# Two-Helix Minibinder Design against a Bacteroidota HU Protein

The target is DNA-binding protein HU from Bacteroidota, a member of a family of small basic proteins that bind and bend bacterial DNA. The binder is a minibinder of 65 residues. Every structure and outcome below is a model's prediction; none has been measured.

Target sequence: MTKAEIVNEIAKKTGIDKATVLASVEAFMDAIKDSLSKNENVYLRGFGSFVVKTRAQKTARNISKNTTIIIPPHNIPSFKPAKKFMSVVK

Starting design: DEEDIEDIEETLRQLRQLKEKLKNRIRRVEKEGGEDSDGEIKLLRILIIMLTMAEEIFRDMMEEA

Co-folded model of the target and the binder:
Amino acid sequence: MTKAEIVNEIAKKTGIDKATVLASVEAFMDAIKDSLSKNENVYLRGFGSFVVKTRAQKTARNISKNTTIIIPPHNIPSFKPAKKFMSVVK
Amino acid sequence: DEEDIEDIEETLRQLRQLKEKLKNRIRRVEKEGGEDSDGEIKLLRILIIMLTMAEEIFRDMMEEA
Repeated sequence: MTKAEIVNEIAKKTGIDKATVLASVEAFMDAIKDSLSKNENVYLRGFGSFVVKTRAQKTARNISKNTTIIIPPHNIPSFKPAKKFMSVVK
Repeated sequence: DEEDIEDIEETLRQLRQLKEKLKNRIRRVEKEGGEDSDGEIKLLRILIIMLTMAEEIFRDMMEEA
């Protein structure tokens, strides 16, 4: 299922025009991306959570340049399905 | 970073697996039928839509990394 198919299905079910649905879908996704970029989780009751995981500092070796690279602590986005959602999937 | 990409790809794989399980459940509900089947299918389709949006979010973040 693609973004275009999502927009079509939502427009069909709601009667809202496709352009407005597309803008709303894009704004929803952008809001989640922005929150995760600020290290803030997003909780959607009944669906799941977009969460930030912390990675520890690590050292990497650049064999081509024969140098050592230090990768600082940083955050990675992840997803946790809700318990209510998982009961539906079973 | 390659480990970050692999972690996001694992999340995408988990999202796709959840979508397949929901599609399988829709097929079972359609086959069995029942008074509540239309409501359950509607809920399952909403969850598939939300999982598809989640996939796009993680795909975009992987490309921007």

The site combines nonpolar and basic surface. The target's helices supply Ile6, Val25, Phe28, Met29 and Phe85, its strands supply Phe47, Phe50, Pro77 and Phe79, and Lys33, Arg55 and Lys58 add positive charge. The binder lays two helices across it. In the starting design, acidic residues near the beginning of helix 1 face Arg55 and Lys58, while helix 2 presents mostly nonpolar side chains. This design is the first template, and each step below is compared with the template current at that point.

## 1. Arg25 to Phe, Asp60 to Trp

This step replaces one charged residue on each helix with an aromatic one. The result is expected to be a much weaker binder, and the template stays as it was. In the template, Arg25 on helix 1 hydrogen-bonds to the backbone of the target's Val88 and Lys90, and Asp60 on helix 2 forms a salt bridge with the target's Lys33. Neither Phe nor Trp can replace that charge pairing, which may contribute to the loss. The model finds no reliable placement for the new design, so its contacts cannot be compared.

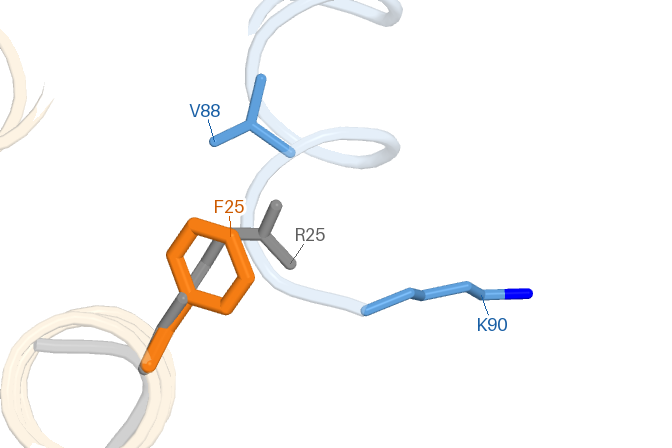
Arg25 to Phe near the target's Val88 and Lys90, with the old side chain in gray, the new one in orange and the target's residues in blue. Only one of the repeated predictions is pictured each time, with dashes for its possible hydrogen bonds; the description keeps to bonds found in a majority of the models.

## 2. Lys21 to Gly, Arg28 to Asn, Leu44 to Phe, Glu56 to Lys

Two substitutions fall on helix 1 and two on helix 2. Together they are predicted to be neutral, and the template is retained. Gly21 loses most of the contact Lys21 made with the target's Val89, whereas Phe44 gains contact with Val88. Position 28 has no steady contact before or after, and Lys56 rests on the target's Met29 just as Glu56 did. Small losses and gains may simply offset one another.

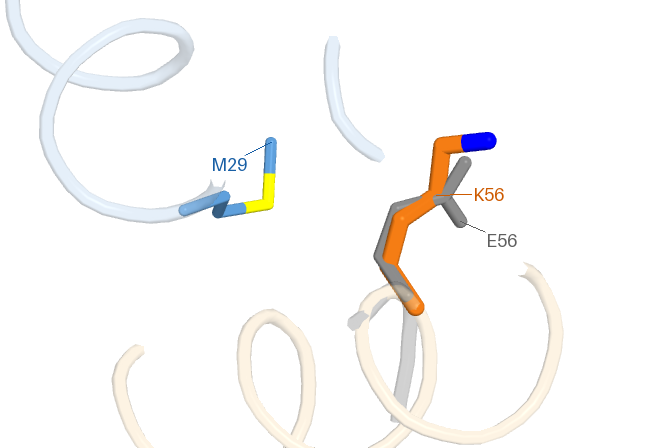
Glu56 to Lys beside the target's Met29.

## 3. Ala54 to Gln, Glu56 to Lys

Both substitutions lie on helix 2. Predicted affinity falls by a large margin, and the template is unchanged. Ala54 sits against the target's Phe50, and Glu56 against Met29. Lys56 also appeared in the neutral step 2, so Gln54 is the likelier burden: a larger, polar side chain may fit poorly beside Phe50. With no dependable pose, this remains tentative.

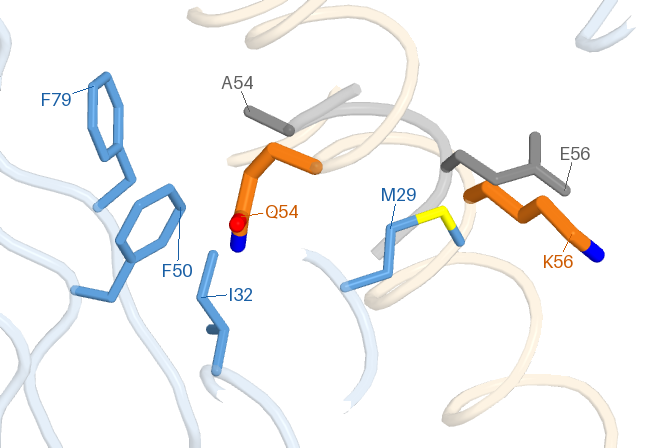
Ala54 to Gln and Glu56 to Lys, with the target's Met29, Ile32, Phe50 and Phe79.

## 4. Glu3 to Met, Leu22 to Ala, Arg25 to Phe, Met50 to Leu

Three substitutions are on helix 1 and one is on helix 2. The set is predicted to impair binding severely and is not carried forward. In the template, Glu3 pairs with the target's Lys58, Leu22 covers Phe85 and Val89, Arg25 bonds to the backbone of Val88 and Lys90, and Met50 lies on Phe47. Losing charge at 3 and bulk at 22 could both hurt, but the model gives no trustworthy pose, and the contributions cannot be separated.

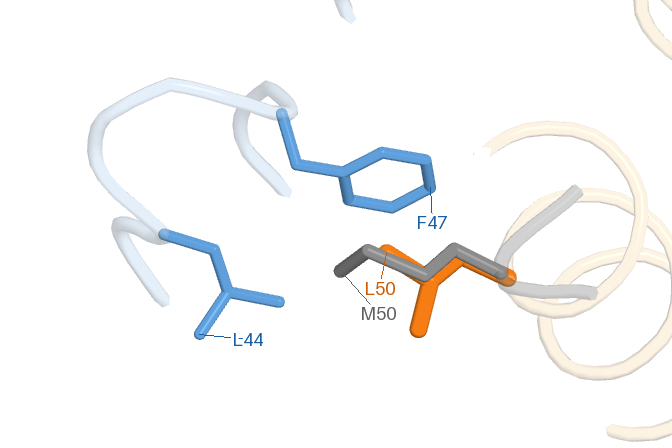
Met50 to Leu near the target's Leu44 and Phe47.

## 5. Leu22 to Thr, Glu56 to Met

One substitution falls on each helix. Computed binding goes up by a large margin, and this design becomes the template. Thr22 keeps contact with the target's Val89 but gives up Phe85, and the binder's Leu18 also loses Val89. On helix 2, Met56 still covers the target's Met29 and now reaches Thr2 and Lys3. A nonpolar side chain probably suits Met29 better than a charged one, although the pair was tested only together.

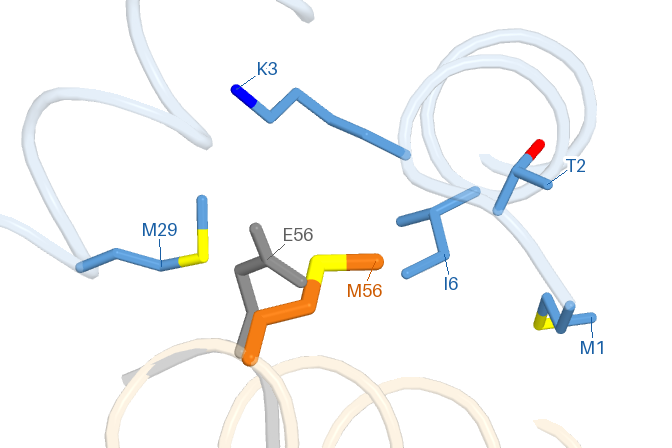
Glu56 to Met, with the target's Met1, Thr2, Lys3, Ile6 and Met29.

## 6. Leu15 to Phe, Arg25 to Lys, Ile49 to Met, Met50 to Leu

This step changes two positions on each helix. The design is expected to be a stronger binder and replaces the template. Phe15 stays on the target's Phe79, Lys25 settles on Val89, which Arg25 had only grazed, and Met49 keeps its neighbours Met1, Ile6, Glu9 and Ile10. Leu50 holds Phe47 and adds Phe28; the same residue was part of the failed step 4, so it is evidently not harmful in every setting. Elsewhere, the binder's Arg45 gains a salt bridge with the target's Glu9, while Ile57 loses Phe50. Added nonpolar contact at 50 may help, but no single change can be credited.

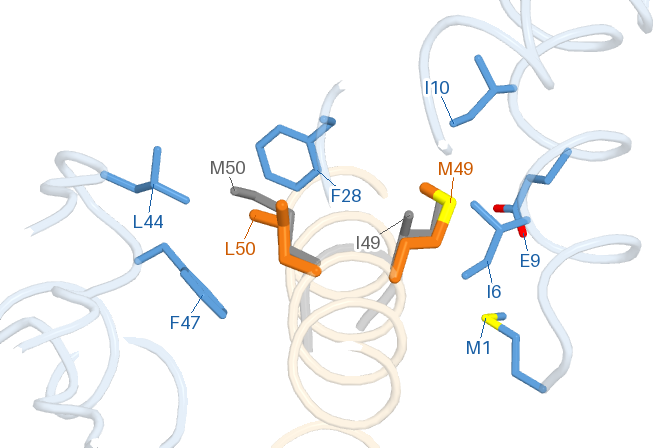
Ile49 to Met and Met50 to Leu, with the target's Met1, Ile6, Glu9, Ile10, Phe28, Leu44 and Phe47.

## 7. Glu3 to His, Asp4 to Glu, Leu47 to Glu, Leu50 to Met

Two substitutions sit early on helix 1 and two on helix 2. The combination is predicted to be deleterious, and the template stands. His3 loses the salt bridges to the target's Arg55 and Lys58, keeping a hydrogen bond to Arg55. Glu4 preserves the charge of Asp4 but not its salt bridge to Arg55 or its contacts with His74. Met50 touches the same residues as Leu50. Glu47 still lies on the target's Phe85, where a charge is probably unwelcome against an aromatic ring.

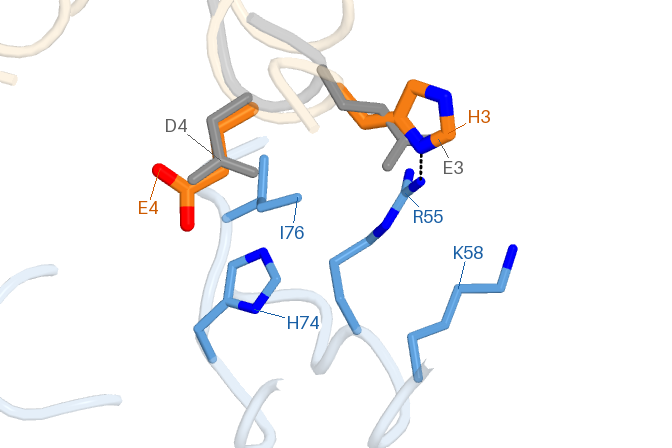
Glu3 to His and Asp4 to Glu near the target's Arg55, Lys58, His74 and Ile76.

## 8. Asp4 to Phe, Gln14 to Tyr

Both substitutions add an aromatic ring to helix 1. Computed binding is essentially unchanged, so the template is kept. Phe4 gives up the salt bridge to the target's Arg55 and the hydrogen bond to His74, but covers Ile76 and Pro77. Tyr14 gains firmer contact with Pro81. New nonpolar contact may compensate for the lost polar pairing.

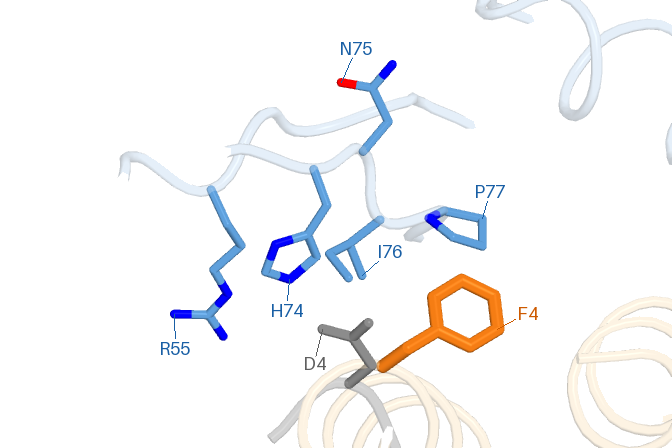
Asp4 to Phe, with the target's Arg55, His74, Asn75, Ile76 and Pro77.

## 9. Ile8 to Thr, Met61 to Leu

One substitution is on helix 1, the other near the end of helix 2. The design is expected to be a far weaker binder and is set aside. Ile8 rests on the target's Pro77, but the smaller, more polar Thr8 makes no steady contact at all. Leu61 keeps Lys33 and Pro77 but loses Leu36. The lost nonpolar cover at both places is a reasonable explanation.

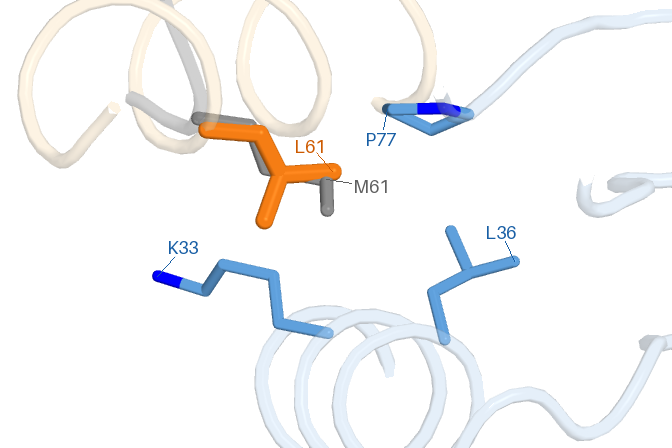
Met61 to Leu near the target's Lys33, Leu36 and Pro77.

## 10. Asp1 to Met, Asp4 to Gln

These substitutions remove two negative charges, one in the opening loop and one on helix 1. Predicted affinity falls, and the template remains. Asp1 only grazed the target's Ile71 and His74, and Met1 makes no steady contact. Gln4 keeps Ile76 but loses His74 and the salt bridge to Arg55. A neutral side chain cannot make that charge pair, and unlike Phe4 in step 8, Gln4 gains no contact with Pro77 in return.

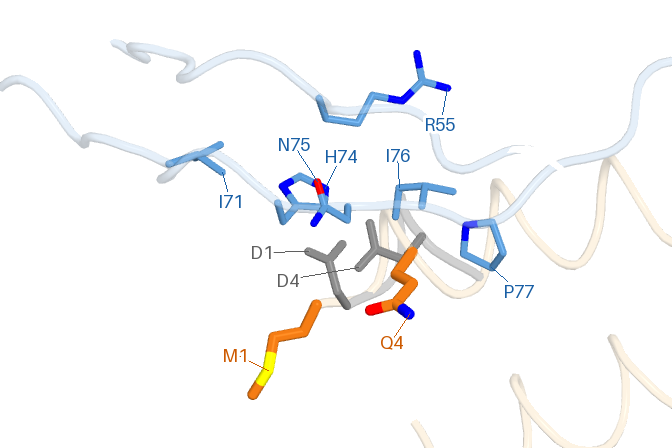
Asp1 to Met and Asp4 to Gln, with the target's Arg55, Ile71, His74, Asn75, Ile76 and Pro77.

## 11. Asp4 to Met, Ile48 to Met, Met53 to Pro, Met56 to Gln

One substitution is on helix 1 and three are on helix 2. Binding is predicted to be strongly impaired, and the template is unaltered. Met4 loses the polar contacts of Asp4, Met48 loosens its hold on the target's Met1, and Gln56 retains Met29 but not Thr2 or Lys3. Pro53 keeps Met29 and loses Phe28. Proline generally disfavors the middle of a helix, so it may be the heaviest burden, though the other changes also cost contacts.

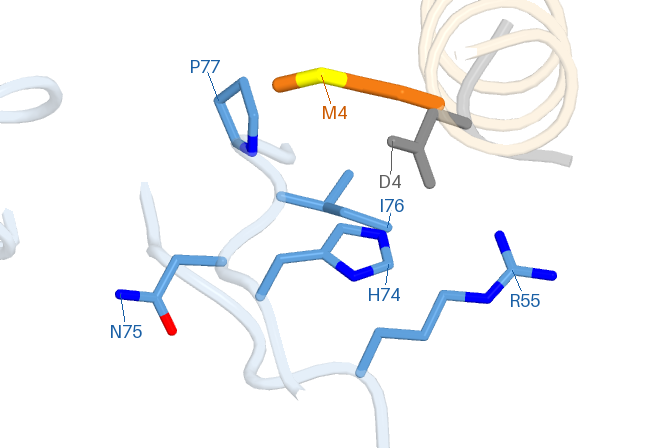
Asp4 to Met near the target's Arg55, His74, Asn75, Ile76 and Pro77.

## 12. Arg45 to Lys, Leu50 to Ile, Ala54 to Met, Phe58 to Leu

All four substitutions lie on helix 2. Together they are predicted to be highly deleterious, and the template does not change. Arg45 pairs with the target's Glu9, Leu50 covers Phe28 and Phe47, Ala54 meets Phe50, and Phe58 spans Phe50, Pro77 and Ser78. A bulky Met54 may crowd Phe50, as Gln54 might have in step 3. The model offers no credible pose to test this.

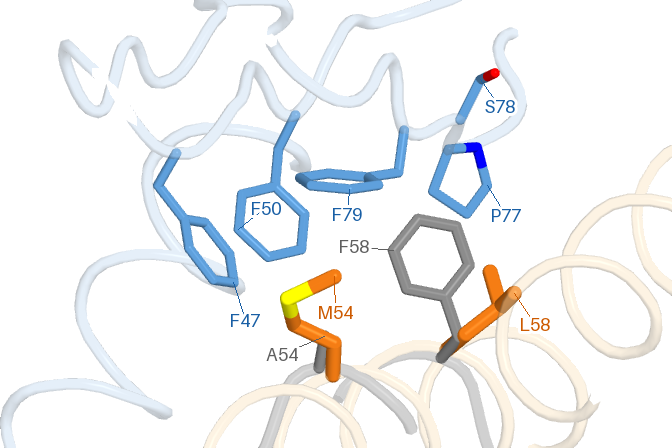
Ala54 to Met and Phe58 to Leu, with the target's Phe47, Phe50, Pro77, Ser78 and Phe79.

## 13. Phe15 to Val, Met49 to Phe

Here helix 1 loses an aromatic ring and helix 2 gains one. Computed binding goes down sharply, leaving the template in place. Val15 still touches the target's Phe79, and neighbouring Thr11 gains contact there. Phe49 keeps Met1 and Glu9 but loses Ile6 and Ile10, while the binder's Leu50 loses Phe28. The rigid ring may fit less well than flexible Met.

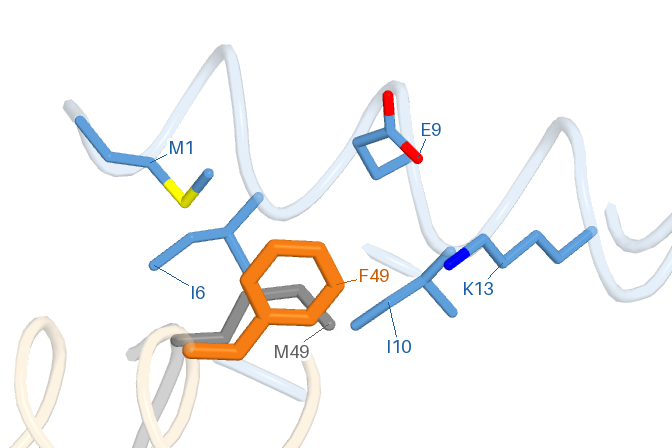
Met49 to Phe, with the target's Met1, Ile6, Glu9, Ile10 and Lys13.

## 14. Phe58 to Met, Asp60 to Asn

Both substitutions are toward the end of helix 2. The outcome is a much weaker predicted binder, and the template holds. Met58 keeps the target's Pro77 and Ser78 but loses Phe50. Asn60 exchanges the salt bridge with Lys33 for a hydrogen bond, and the binder's Ile8 loses Pro77. Losing both an aromatic ring and a charge pair plausibly accounts for the drop.

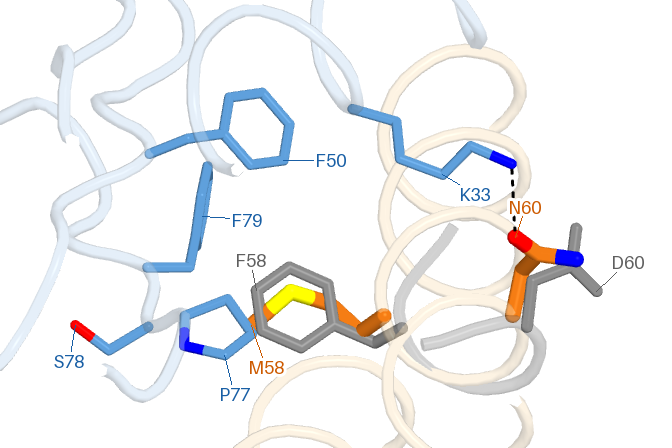
Phe58 to Met and Asp60 to Asn, with the target's Lys33, Phe50, Pro77, Ser78 and Phe79.

## 15. Thr11 to His, Lys21 to Ile, Arg28 to Glu, Met56 to Gln

Helix 1 takes three substitutions and helix 2 one. The set is predicted to impair binding, and the template is kept. His11 improves its local contacts, including a hydrogen bond to the backbone of the target's Phe79, and Ile21 still covers Val89. Glu28, however, loses the hydrogen bond Arg28 makes to the backbone of Lys90, and Gln56 only grazes Met29. The more polar Gln56 may be a poor substitute for Met, but its share of the loss is unknown.

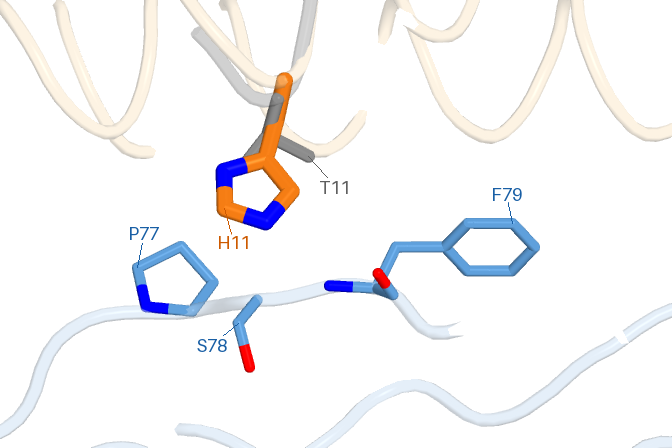
Thr11 to His near the target's Pro77, Ser78 and Phe79.

## 16. Glu40 to Ile, Arg45 to Leu, Leu51 to Ile, Phe58 to Tyr

All of these positions are on helix 2. The design is expected to bind far more weakly, so the template persists. Position 40 makes no steady contact in either version, and Ile51 keeps the target's Phe47 and Phe85. Leu45 loses the salt bridge with Glu9. Tyr58 retains Pro77 but loses Phe50 and Ser78; its added hydroxyl may be out of place in this largely nonpolar region.

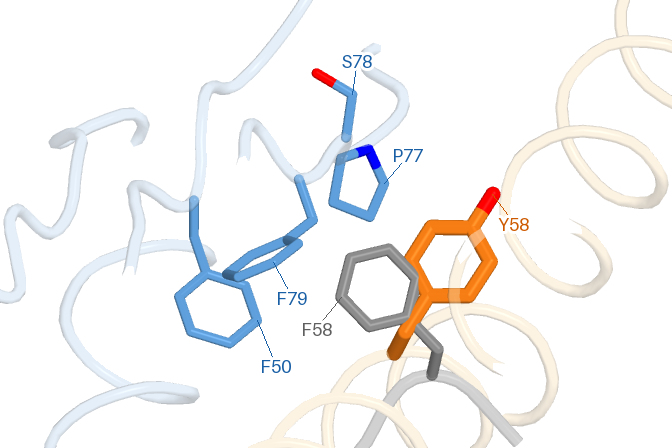
Phe58 to Tyr, with the target's Phe50, Pro77, Ser78 and Phe79.

## 17. Asp1 to Thr, Gln14 to Glu, Leu44 to Lys, Phe58 to Asn

The changes run from the opening loop through both helices. Predicted affinity drops steeply, and the template is retained. Asp1, Gln14 and Leu44 make only slight contact in the template, whereas Phe58 covers the target's Phe50, Pro77 and Ser78. Small, polar Asn58 cannot supply an aromatic surface, a likely part of the problem. No reliable pose exists to confirm it.

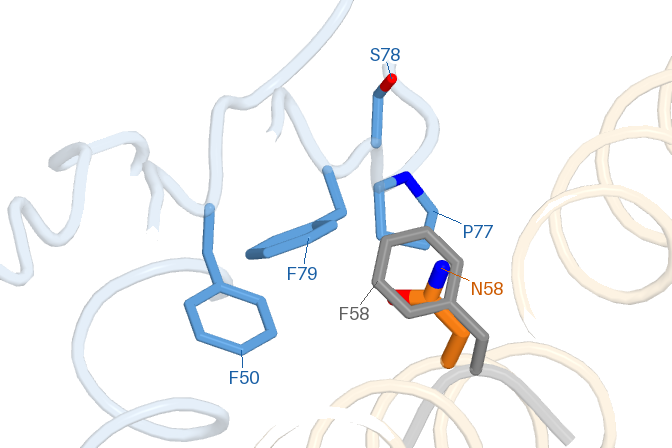
Phe58 to Asn, with the target's Phe50, Pro77, Ser78 and Phe79.

## 18. Asp1 to Ser, Ile8 to Leu, Thr11 to Pro, Leu51 to Thr

This step alters the loop, two positions on helix 1 and one on helix 2. It is predicted to be neutral, and the template stays. Ser1 has no steady contact, Leu8 keeps the target's Pro77, and Pro11 touches its surroundings as lightly as Thr11 did. Thr51 only grazes Phe47 and Phe85. The binder's Glu3 and Asp4 lose their salt bridges to Arg55, while Gln14 gains a hydrogen bond to the backbone of Phe79 and Leu44 gains Val88. These gains may balance the losses.

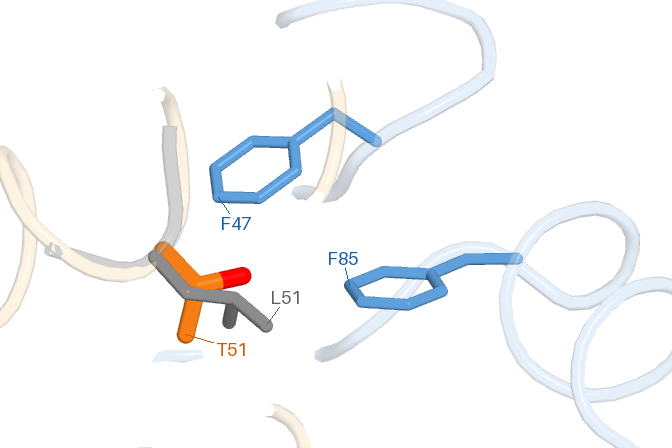
Leu51 to Thr near the target's Phe47 and Phe85.

## 19. Asp1 to Ser, Leu51 to Ala, Met53 to Leu, Ala54 to Ser

One substitution is in the loop and three are on helix 2. Computed binding improves, and this design becomes the template. Ser1 again makes no steady contact. Ala51 keeps the target's Phe47 but releases Phe85, and Ser54 stays on Phe50. Leu53 holds Phe28 and exchanges Met29 for Ile6 and Val25. Better nonpolar cover from Leu53 is a plausible reason, though the four changes were not separated.

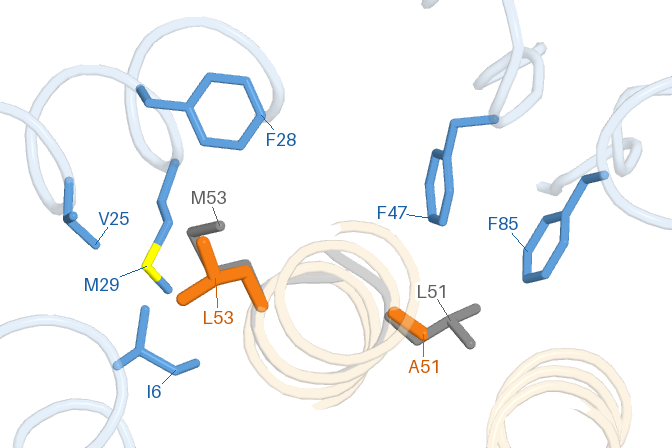
Leu51 to Ala and Met53 to Leu, with the target's Ile6, Val25, Phe28, Met29, Phe47 and Phe85.

## The best design

The design from step 19 is the overall best, and it is predicted to bind far more strongly than the starting design.

Final design: SEEDIEDIEETLRQFRQLKEKTKNKIRRVEKEGGEDSDGEIKLLRILIMLATLSEMIFRDMMEEA

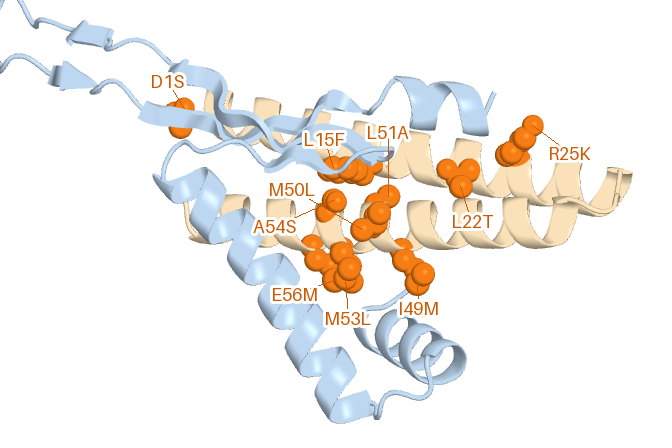
The whole final complex, with the target in pale blue, the binder in pale orange and the side chains that differ from the start as orange spheres.

## What this target wants from a binder

Every step combined substitutions, so these lessons are what the predictions favor, not isolated effects.

The core of the interface is nonpolar and lies mainly on helix 2. Phe58 is the clearest case: Leu, Met, Tyr and Asn each appear there only in sets with large predicted losses, so an unmodified aromatic ring facing the target's Phe50, Pro77 and Phe79 looks best. Position 50 favors Leu against Phe28 and Phe47, position 53 favors Leu against Ile6, Val25 and Phe28, and positions 49 and 56 favor flexible Met. Position 54 calls for a small residue, Ala or Ser, beside Phe50. Position 51 needs no large side chain, since Ala is accepted. On helix 1, a nonpolar residue at 8 suits Pro77, and Phe15 suits Phe79.

Charge belongs at the edges. Asp4 and Asp7 can meet Arg55, Asp60 can meet Lys33, and Arg45 can meet Glu9. Asp4 is not strictly essential, because Phe4 was neutral alongside Tyr14. Lys25 and Arg28 can reach backbone at the target's C-terminal end.

The predictions advise against bulk at 54, proline at 53, a charge at 47, Phe at 25 and the loss of nonpolar cover at 8. The opening residue matters little by contact, and Ser is accepted there.